Interviewer: The target is a bacterial protein with a GreA/GreB transcription elongation factor C-terminal domain: MATTTLDERLLSELDHVRLSALVRRNPTAADGPLERLLDGASTVPPCDVPPDIVTMHSQVQVADPTTGERSLLILAYPTEADPATGRVSVLSPVGVALLGLRVGETASWTTPDGRHHGARVEAIPYQPEASGDHTG

The starting design is an 85-residue minibinder: MSRENMEKMSREELEEFLEEAQEMLKKAQEEYEKVKKEQEERKKDPEKFGKGAMNYGMLRFLRDHWATIIYLAKKVIKNTKELLQ

Predicted structure:
Amino acid sequence: MATTTLDERLLSELDHVRLSALVRRNPTAADGPLERLLDGASTVPPCDVPPDIVTMHSQVQVADPTTGERSLLILAYPTEADPATGRVSVLSPVGVALLGLRVGETASWTTPDGRHHGARVEAIPYQPEASGDHTG
Amino acid sequence: MSRENMEKMSREELEEFLEEAQEMLKKAQEEYEKVKKEQEERKKDPEKFGKGAMNYGMLRFLRDHWATIIYLAKKVIKNTKELLQ
Repeated sequence: MATTTLDERLLSELDHVRLSALVRRNPTAADGPLERLLDGASTVPPCDVPPDIVTMHSQVQVADPTTGERSLLILAYPTEADPATGRVSVLSPVGVALLGLRVGETASWTTPDGRHHGARVEAIPYQPEASGDHTG
Repeated sequence: MSRENMEKMSREELEEFLEEAQEMLKKAQEEYEKVKKEQEERKKDPEKFGKGAMNYGMLRFLRDHWATIIYLAKKVIKNTKELLQ
């Protein structure tokens, strides 16, 4: 998956390490969008992550760029995913597209049928790094 | 795993990889059908669903996720079987 509106992503060093391990252990992630994102990402220590960057376990308010429909998501590792509580897997198309984006930017992805989708980051009500939680 | 990286794996590693991919496909297909069923139920009774985290947008994100996993798992399975033959 490629982002259509955004360039280089910024990640915490901790997220980068953990996500790299996830990619190596997940058969469907090989040569996929998360691996490509990680290969091109810039990293900083968790305490240096700007508060308006989507990180793992961040709570993110998004809006559909076409309809305006809002959703509140928590970016999670696959074993933590639980759609009933808004927890989406970082391996999902929306999850990969959101990781490392800044408030005001739009995530985009395509599905196997060729359709394009988007989600604009409107706010990050909770970011672990900004609250001092660097354990993720 | 890319096909190039899989070509470096032992036969035993490939067989294990295949089993994992097949299990993932089965789970993804089951979850995809659950999401479709929930979307159909929401159409019949919108007041029952669509509040909080499980609004229409969340159901769609989840459907896109499982559709993508199904596609990728099938690709991995095909490539792995070709290498085992």

Where do they meet?

Designer: The binder's third helix lies across the target's Leu73, Val88, Pro93, Val94 and Trp109, with target loops around it, and its second helix reaches target Pro27. All structures and binding changes here are computed, not measured, and reflect how a structure prediction model rates each interface.

Interviewer: Taking the start as our working design, what does F17M/F61M do?

Designer: Binder Phe17, in the second helix, touches target Pro27, while Phe61, in the third, rests on the target's Leu73, Val94 and Trp109. Predicted binding is weaker. The mutant has no reliable placement, but losing either ring may cost hydrophobic packing.

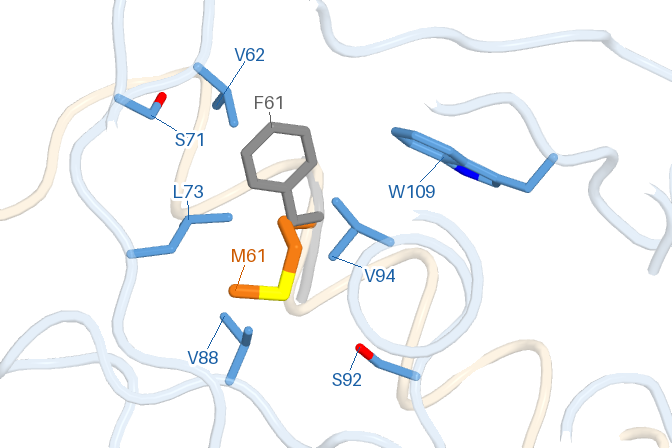
F61M overlaid on the working design's pose near target Leu73, Val94 and Trp109, with the old side chain gray, the new orange and target residues blue. Each close-up shows one of several predicted models, with close polar atoms joined by dashes; the description keeps to bonds found in a majority of the models.

Interviewer: And F17K/M24R?

Designer: Besides Phe17, this replaces its helix neighbour Met24, which grazes target Asn26 and Thr28. The predicted effect is negative. The new contacts are uncertain, though charged side chains may cover target Pro27 poorly.

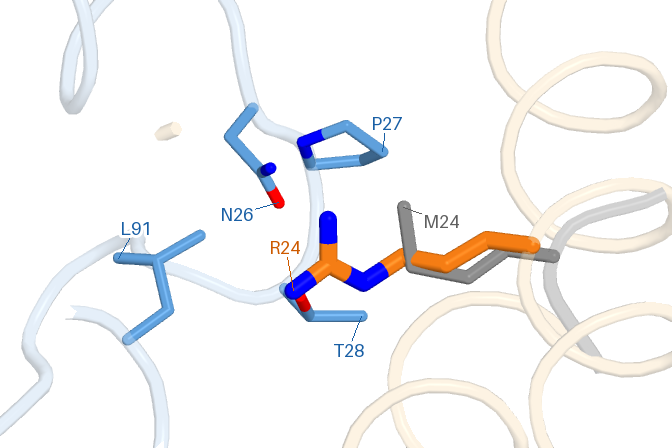
M24R overlaid near target Asn26, Pro27 and Thr28.

Interviewer: What about I69S/V76F?

Designer: On the binder's third helix, Ile69 brushes target Thr28 and Val76 meets target Pro27. This is expected to be a much weaker binder. No clear pose emerges; phenylalanine might crowd the target loop, or serine might loosen the binder's own packing.

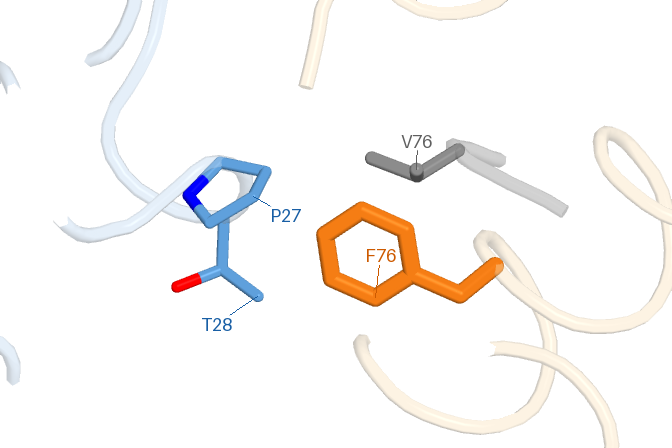
V76F beside target Pro27 and Thr28.

Interviewer: How does D64I/V76W fare?

Designer: Val76 changes along with binder Asp64, which hydrogen-bonds from the same helix to target Trp109 and touches target Thr111 and His117. Predicted binding is far weaker. The geometry is unresolved, but isoleucine's side chain cannot hydrogen-bond, and tryptophan may be too bulky.

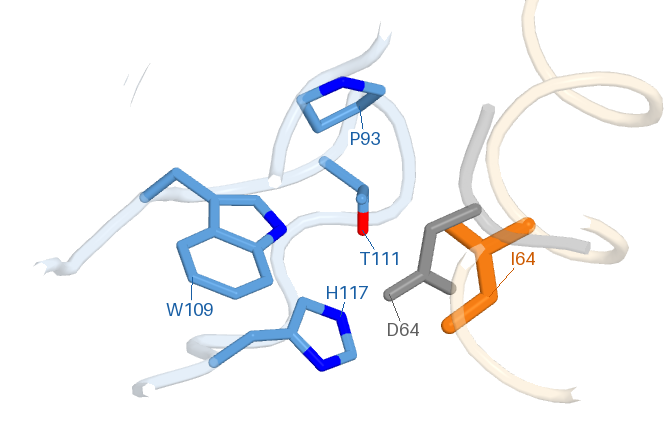
D64I among target Trp109, Thr111 and His117.

Interviewer: And M54L/F61Y?

Designer: Met54, in a binder loop, lies against target Pro83, and binder Phe61 covers the hydrophobic patch. Predicted binding is about the same, so neither substitution stays. Leucine makes no lasting contact, while tyrosine still meets target Leu73, Val94 and Trp109, suggesting that either aromatic ring serves.

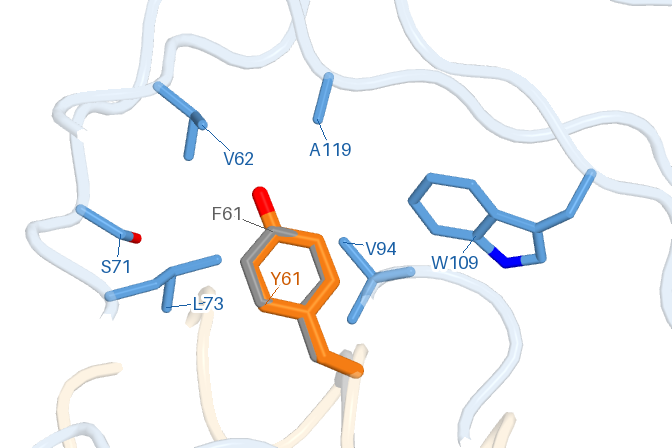
F61Y against target Leu73, Val94 and Trp109.

Interviewer: What happens with Y56P/M58E?

Designer: Early in the binder's third helix, Tyr56 skims target Glu69, and Met58 sits on target Gly86 and Val88. The predicted effect is strongly negative. Without a dependable pose, I can only infer that proline disturbs the helix or that glutamate puts charge on a nonpolar surface.

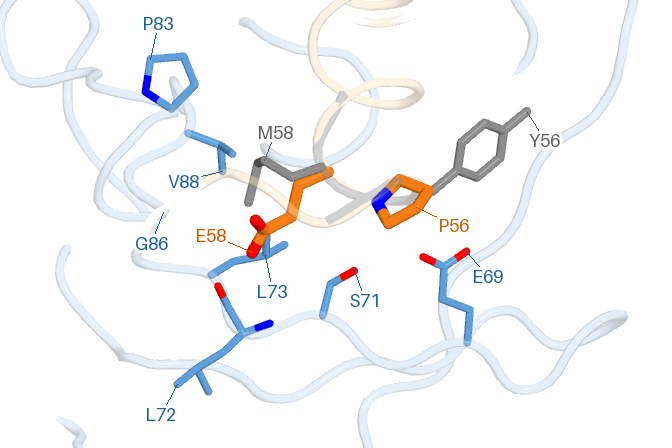
Y56P/M58E overlaid near target Glu69, Gly86 and Val88.

Interviewer: And A53V/H65Y?

Designer: The binder's loop residue Ala53 has no regular partner, whereas its third-helix His65 touches target Leu91, Ser92 and Pro93. Predicted binding is much weaker, with no trustworthy placement. Tyrosine may be too large for histidine's space.

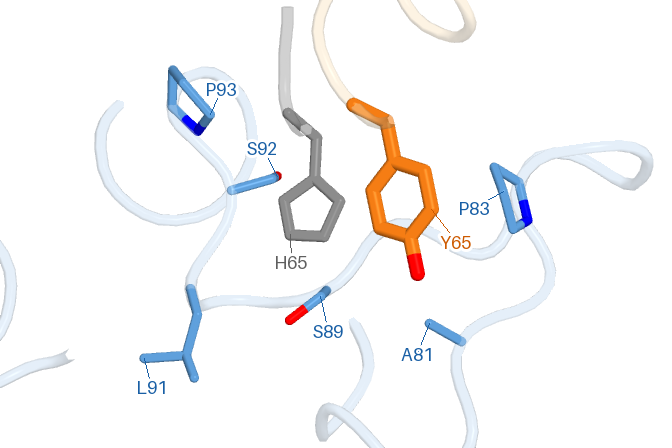
H65Y beside target Leu91, Ser92 and Pro93.

Interviewer: What does H65V/T68I give?

Designer: It replaces that histidine and binder Thr68, a turn along, which also touches target Pro93. A far weaker binder is expected. Its contacts cannot be assigned, but valine, like tyrosine, may fail to match histidine's shape and polarity. T68I could also be responsible.

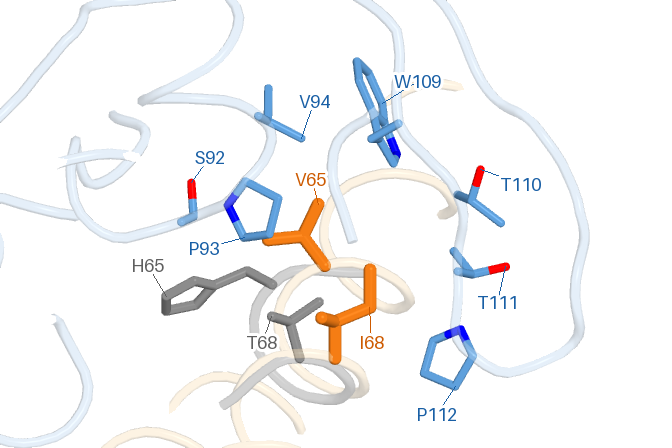
H65V/T68I near target Ser92, Pro93 and Trp109.

Interviewer: How about A53S/D64E?

Designer: Binder Ala53 has no steady contact to lose, while binder Asp64 has its hydrogen bond to target Trp109. The predicted effect is large and negative, and the pose is uncertain. Glutamate keeps the charge, so side-chain length may matter, although A53S could contribute.

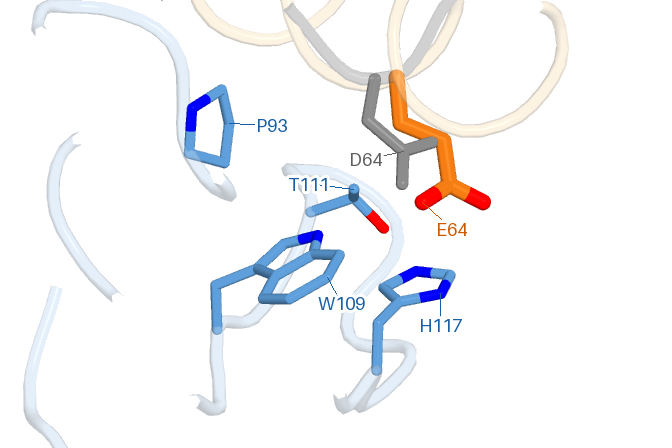
D64E overlaid near target Trp109, Thr111 and His117.

Interviewer: And Y56K/M58L?

Designer: The tyrosine lightly touches target Glu69, and the methionine covers target Gly86 and Val88. Predicted binding is essentially unchanged, and the working design stays. Lysine leans on Glu69 and leucine keeps the Gly86 contact, so another hydrophobic residue seems acceptable at binder position 58.

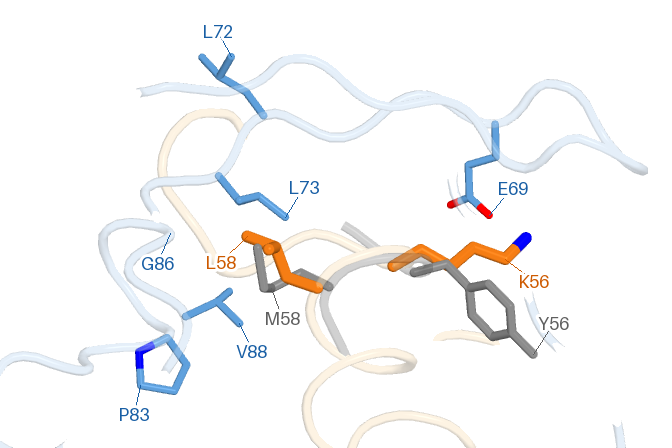
Y56K/M58L near target Glu69, Gly86 and Val88.

Interviewer: What about M54F/F61L?

Designer: These replace the methionine on target Pro83 and the ring on target Leu73, Val94 and Trp109. Predicted binding is far weaker. No convincing arrangement appears. Leucine, like methionine, may underfill the ring's place, or phenylalanine may fit badly in the binder loop.

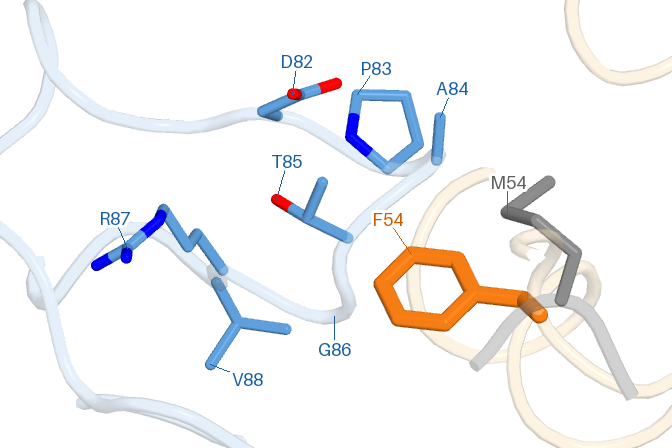
M54F beside target Pro83, Ala84 and Thr85.

Interviewer: And A21L/G57L?

Designer: Ala21, in the binder's second helix, makes no consistent contact. Gly57, in its third, offers just a backbone hydrogen bond to target Glu69. Predicted binding is much stronger, and this becomes the working design. Binder Leu21 reaches target Pro27, while binder Leu57 keeps the hydrogen bond and lies along target Glu69, Arg70 and Ser71. Binder Phe61 also gains target Ala119. Both leucines plausibly fill space that the small residues leave open, so neither gets sole credit.

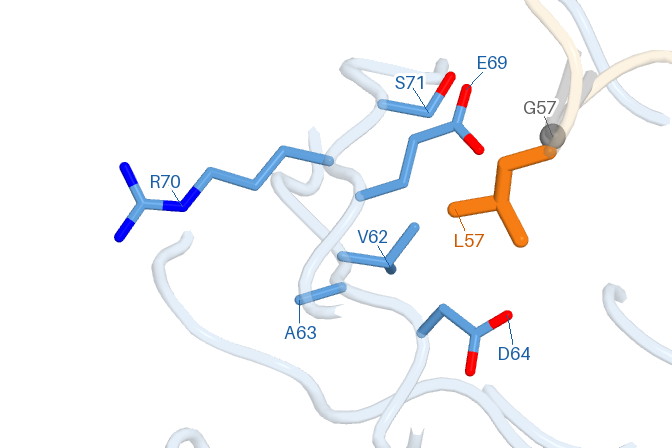
G57L against target Glu69, Arg70 and Ser71.

Interviewer: How does F17L/A67E compare with that?

Designer: Binder Phe17 rests on target Pro27, and Ala67, in the binder's third helix, just reaches target Pro112. The predicted effect is positive, so both substitutions carry forward. Leucine retains Pro27, suggesting that no ring is needed there. Glutamate lies against Pro112 and hydrogen-bonds to the backbone of target Asp113, perhaps outweighing repulsion from that residue's nearby negative charge. Binder Arg60 also picks up target His117.

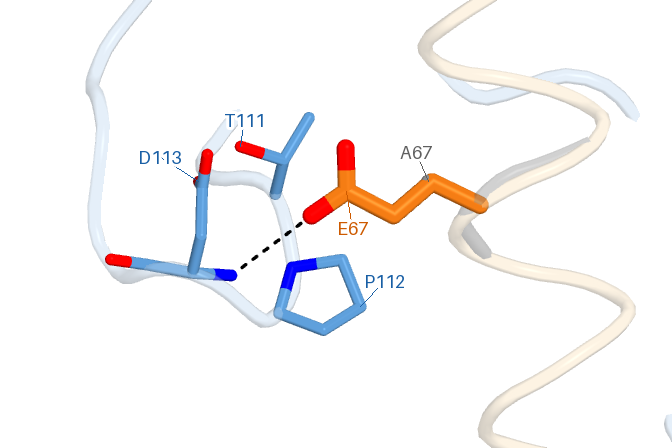
A67E beside target Pro112 and Asp113.

Interviewer: And R42Y/Y56S?

Designer: Arg42, in the binder's second helix, has no stable target partner, and binder Tyr56 now makes a backbone hydrogen bond to target Glu69. The predicted effect is neutral, so neither is kept. Serine preserves that bond, which needs no particular side chain. The new tyrosine only grazes Glu69, and binder Met58 loses target Gly86.

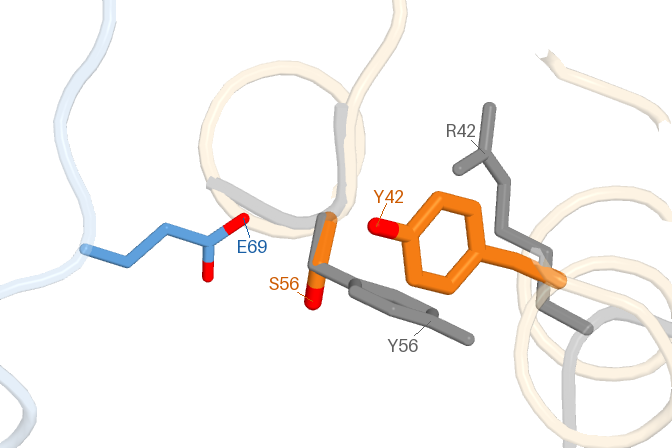
R42Y/Y56S near target Glu69.

Interviewer: What does Y56F/M58S do?

Designer: It changes the same tyrosine, and the methionine on target Gly86 and Val88. This mutant is expected to be a weaker binder. Phenylalanine keeps the backbone bond, serine hydrogen-bonds to target Ser71, and binder Asn55 gains target Glu69. However, the methionine's packing disappears, and binder Met24 and Ala53 lose target Pro27 and Thr85, respectively. The added polar contacts probably cannot repay the lost packing.

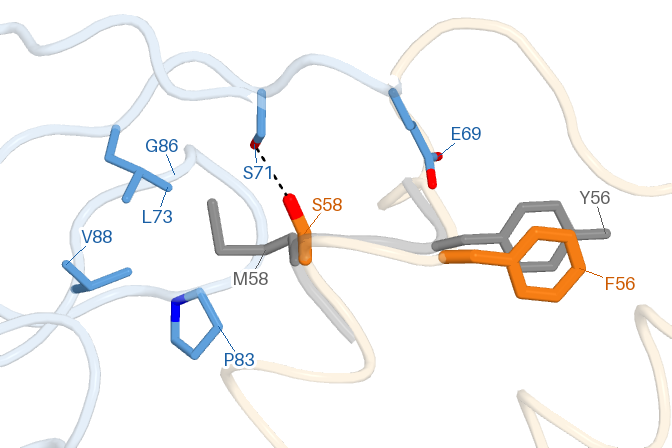
Y56F/M58S near target Glu69, Ser71 and Val88.

Interviewer: And M58N/D64F?

Designer: That methionine changes with binder Asp64, which bonds to target Trp109 and touches target Thr111. Predicted binding is far weaker. Asparagine hydrogen-bonds to target Ser71, and phenylalanine meets the target's Trp109, Thr111 and His117 without the hydrogen bond. Binder Ala53, Leu57 and Arg60 lose the target's Thr85, Asp64 and His117, respectively. Each position probably receives an unsuitable polarity.

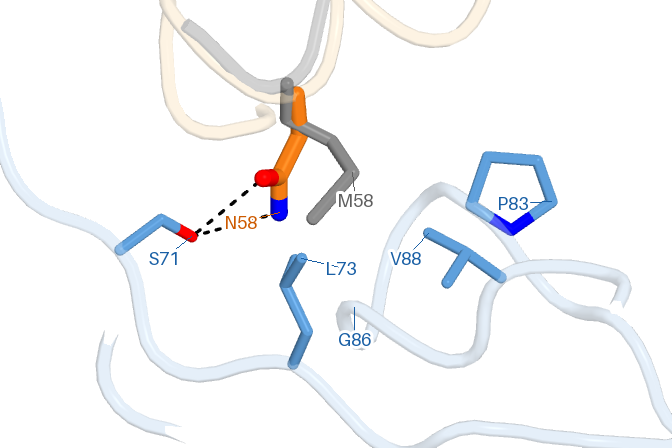
M58N near target Ser71, Gly86 and Val88.

Interviewer: Which design comes out best overall?

Designer: The one carrying F17L/A21L/G57L/A67E, with a confidently modelled interface and much stronger predicted binding than the start: MSRENMEKMSREELEELLEELQEMLKKAQEEYEKVKKEQEERKKDPEKFGKGAMNYLMLRFLRDHWETIIYLAKKVIKNTKELLQ

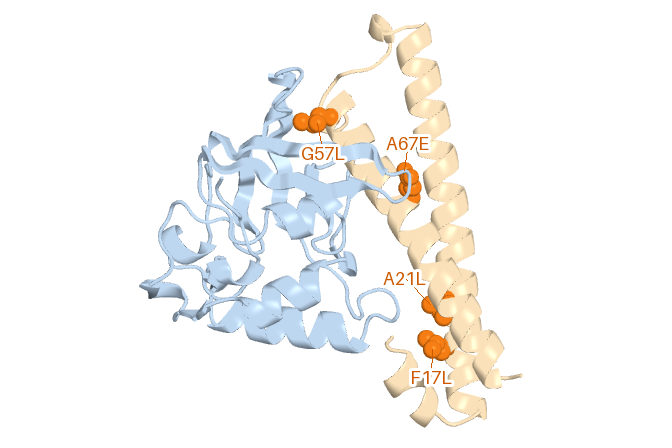
The final complex, with the target pale blue, the binder pale orange and the side chains of F17L/A21L/G57L/A67E as orange spheres.

Interviewer: What does this target want from a binder?

Designer: Because the substitutions come in pairs, preferences at single positions are inferences. Along the binder's third helix, the predictions favor an aromatic ring at 61 over target Leu73, Val94 and Trp109, methionine or leucine at 58, aspartate at 64 to bond with Trp109, and histidine at 65 with threonine at 68 near target Ser92 and Pro93.

Around that core, they favor leucine at 57 along target Glu69 to Ser71, leucines at 17 and 21 on target Pro27, and glutamate at 67 reaching the backbone of target Asp113. Binder position 56 tolerates variety, though proline is suspect. The predictions disfavor polar residues at 58, nonaromatic ones at 61, replacements at 64 or 65, large rings at 76, and positive charges at 17 and 24 together.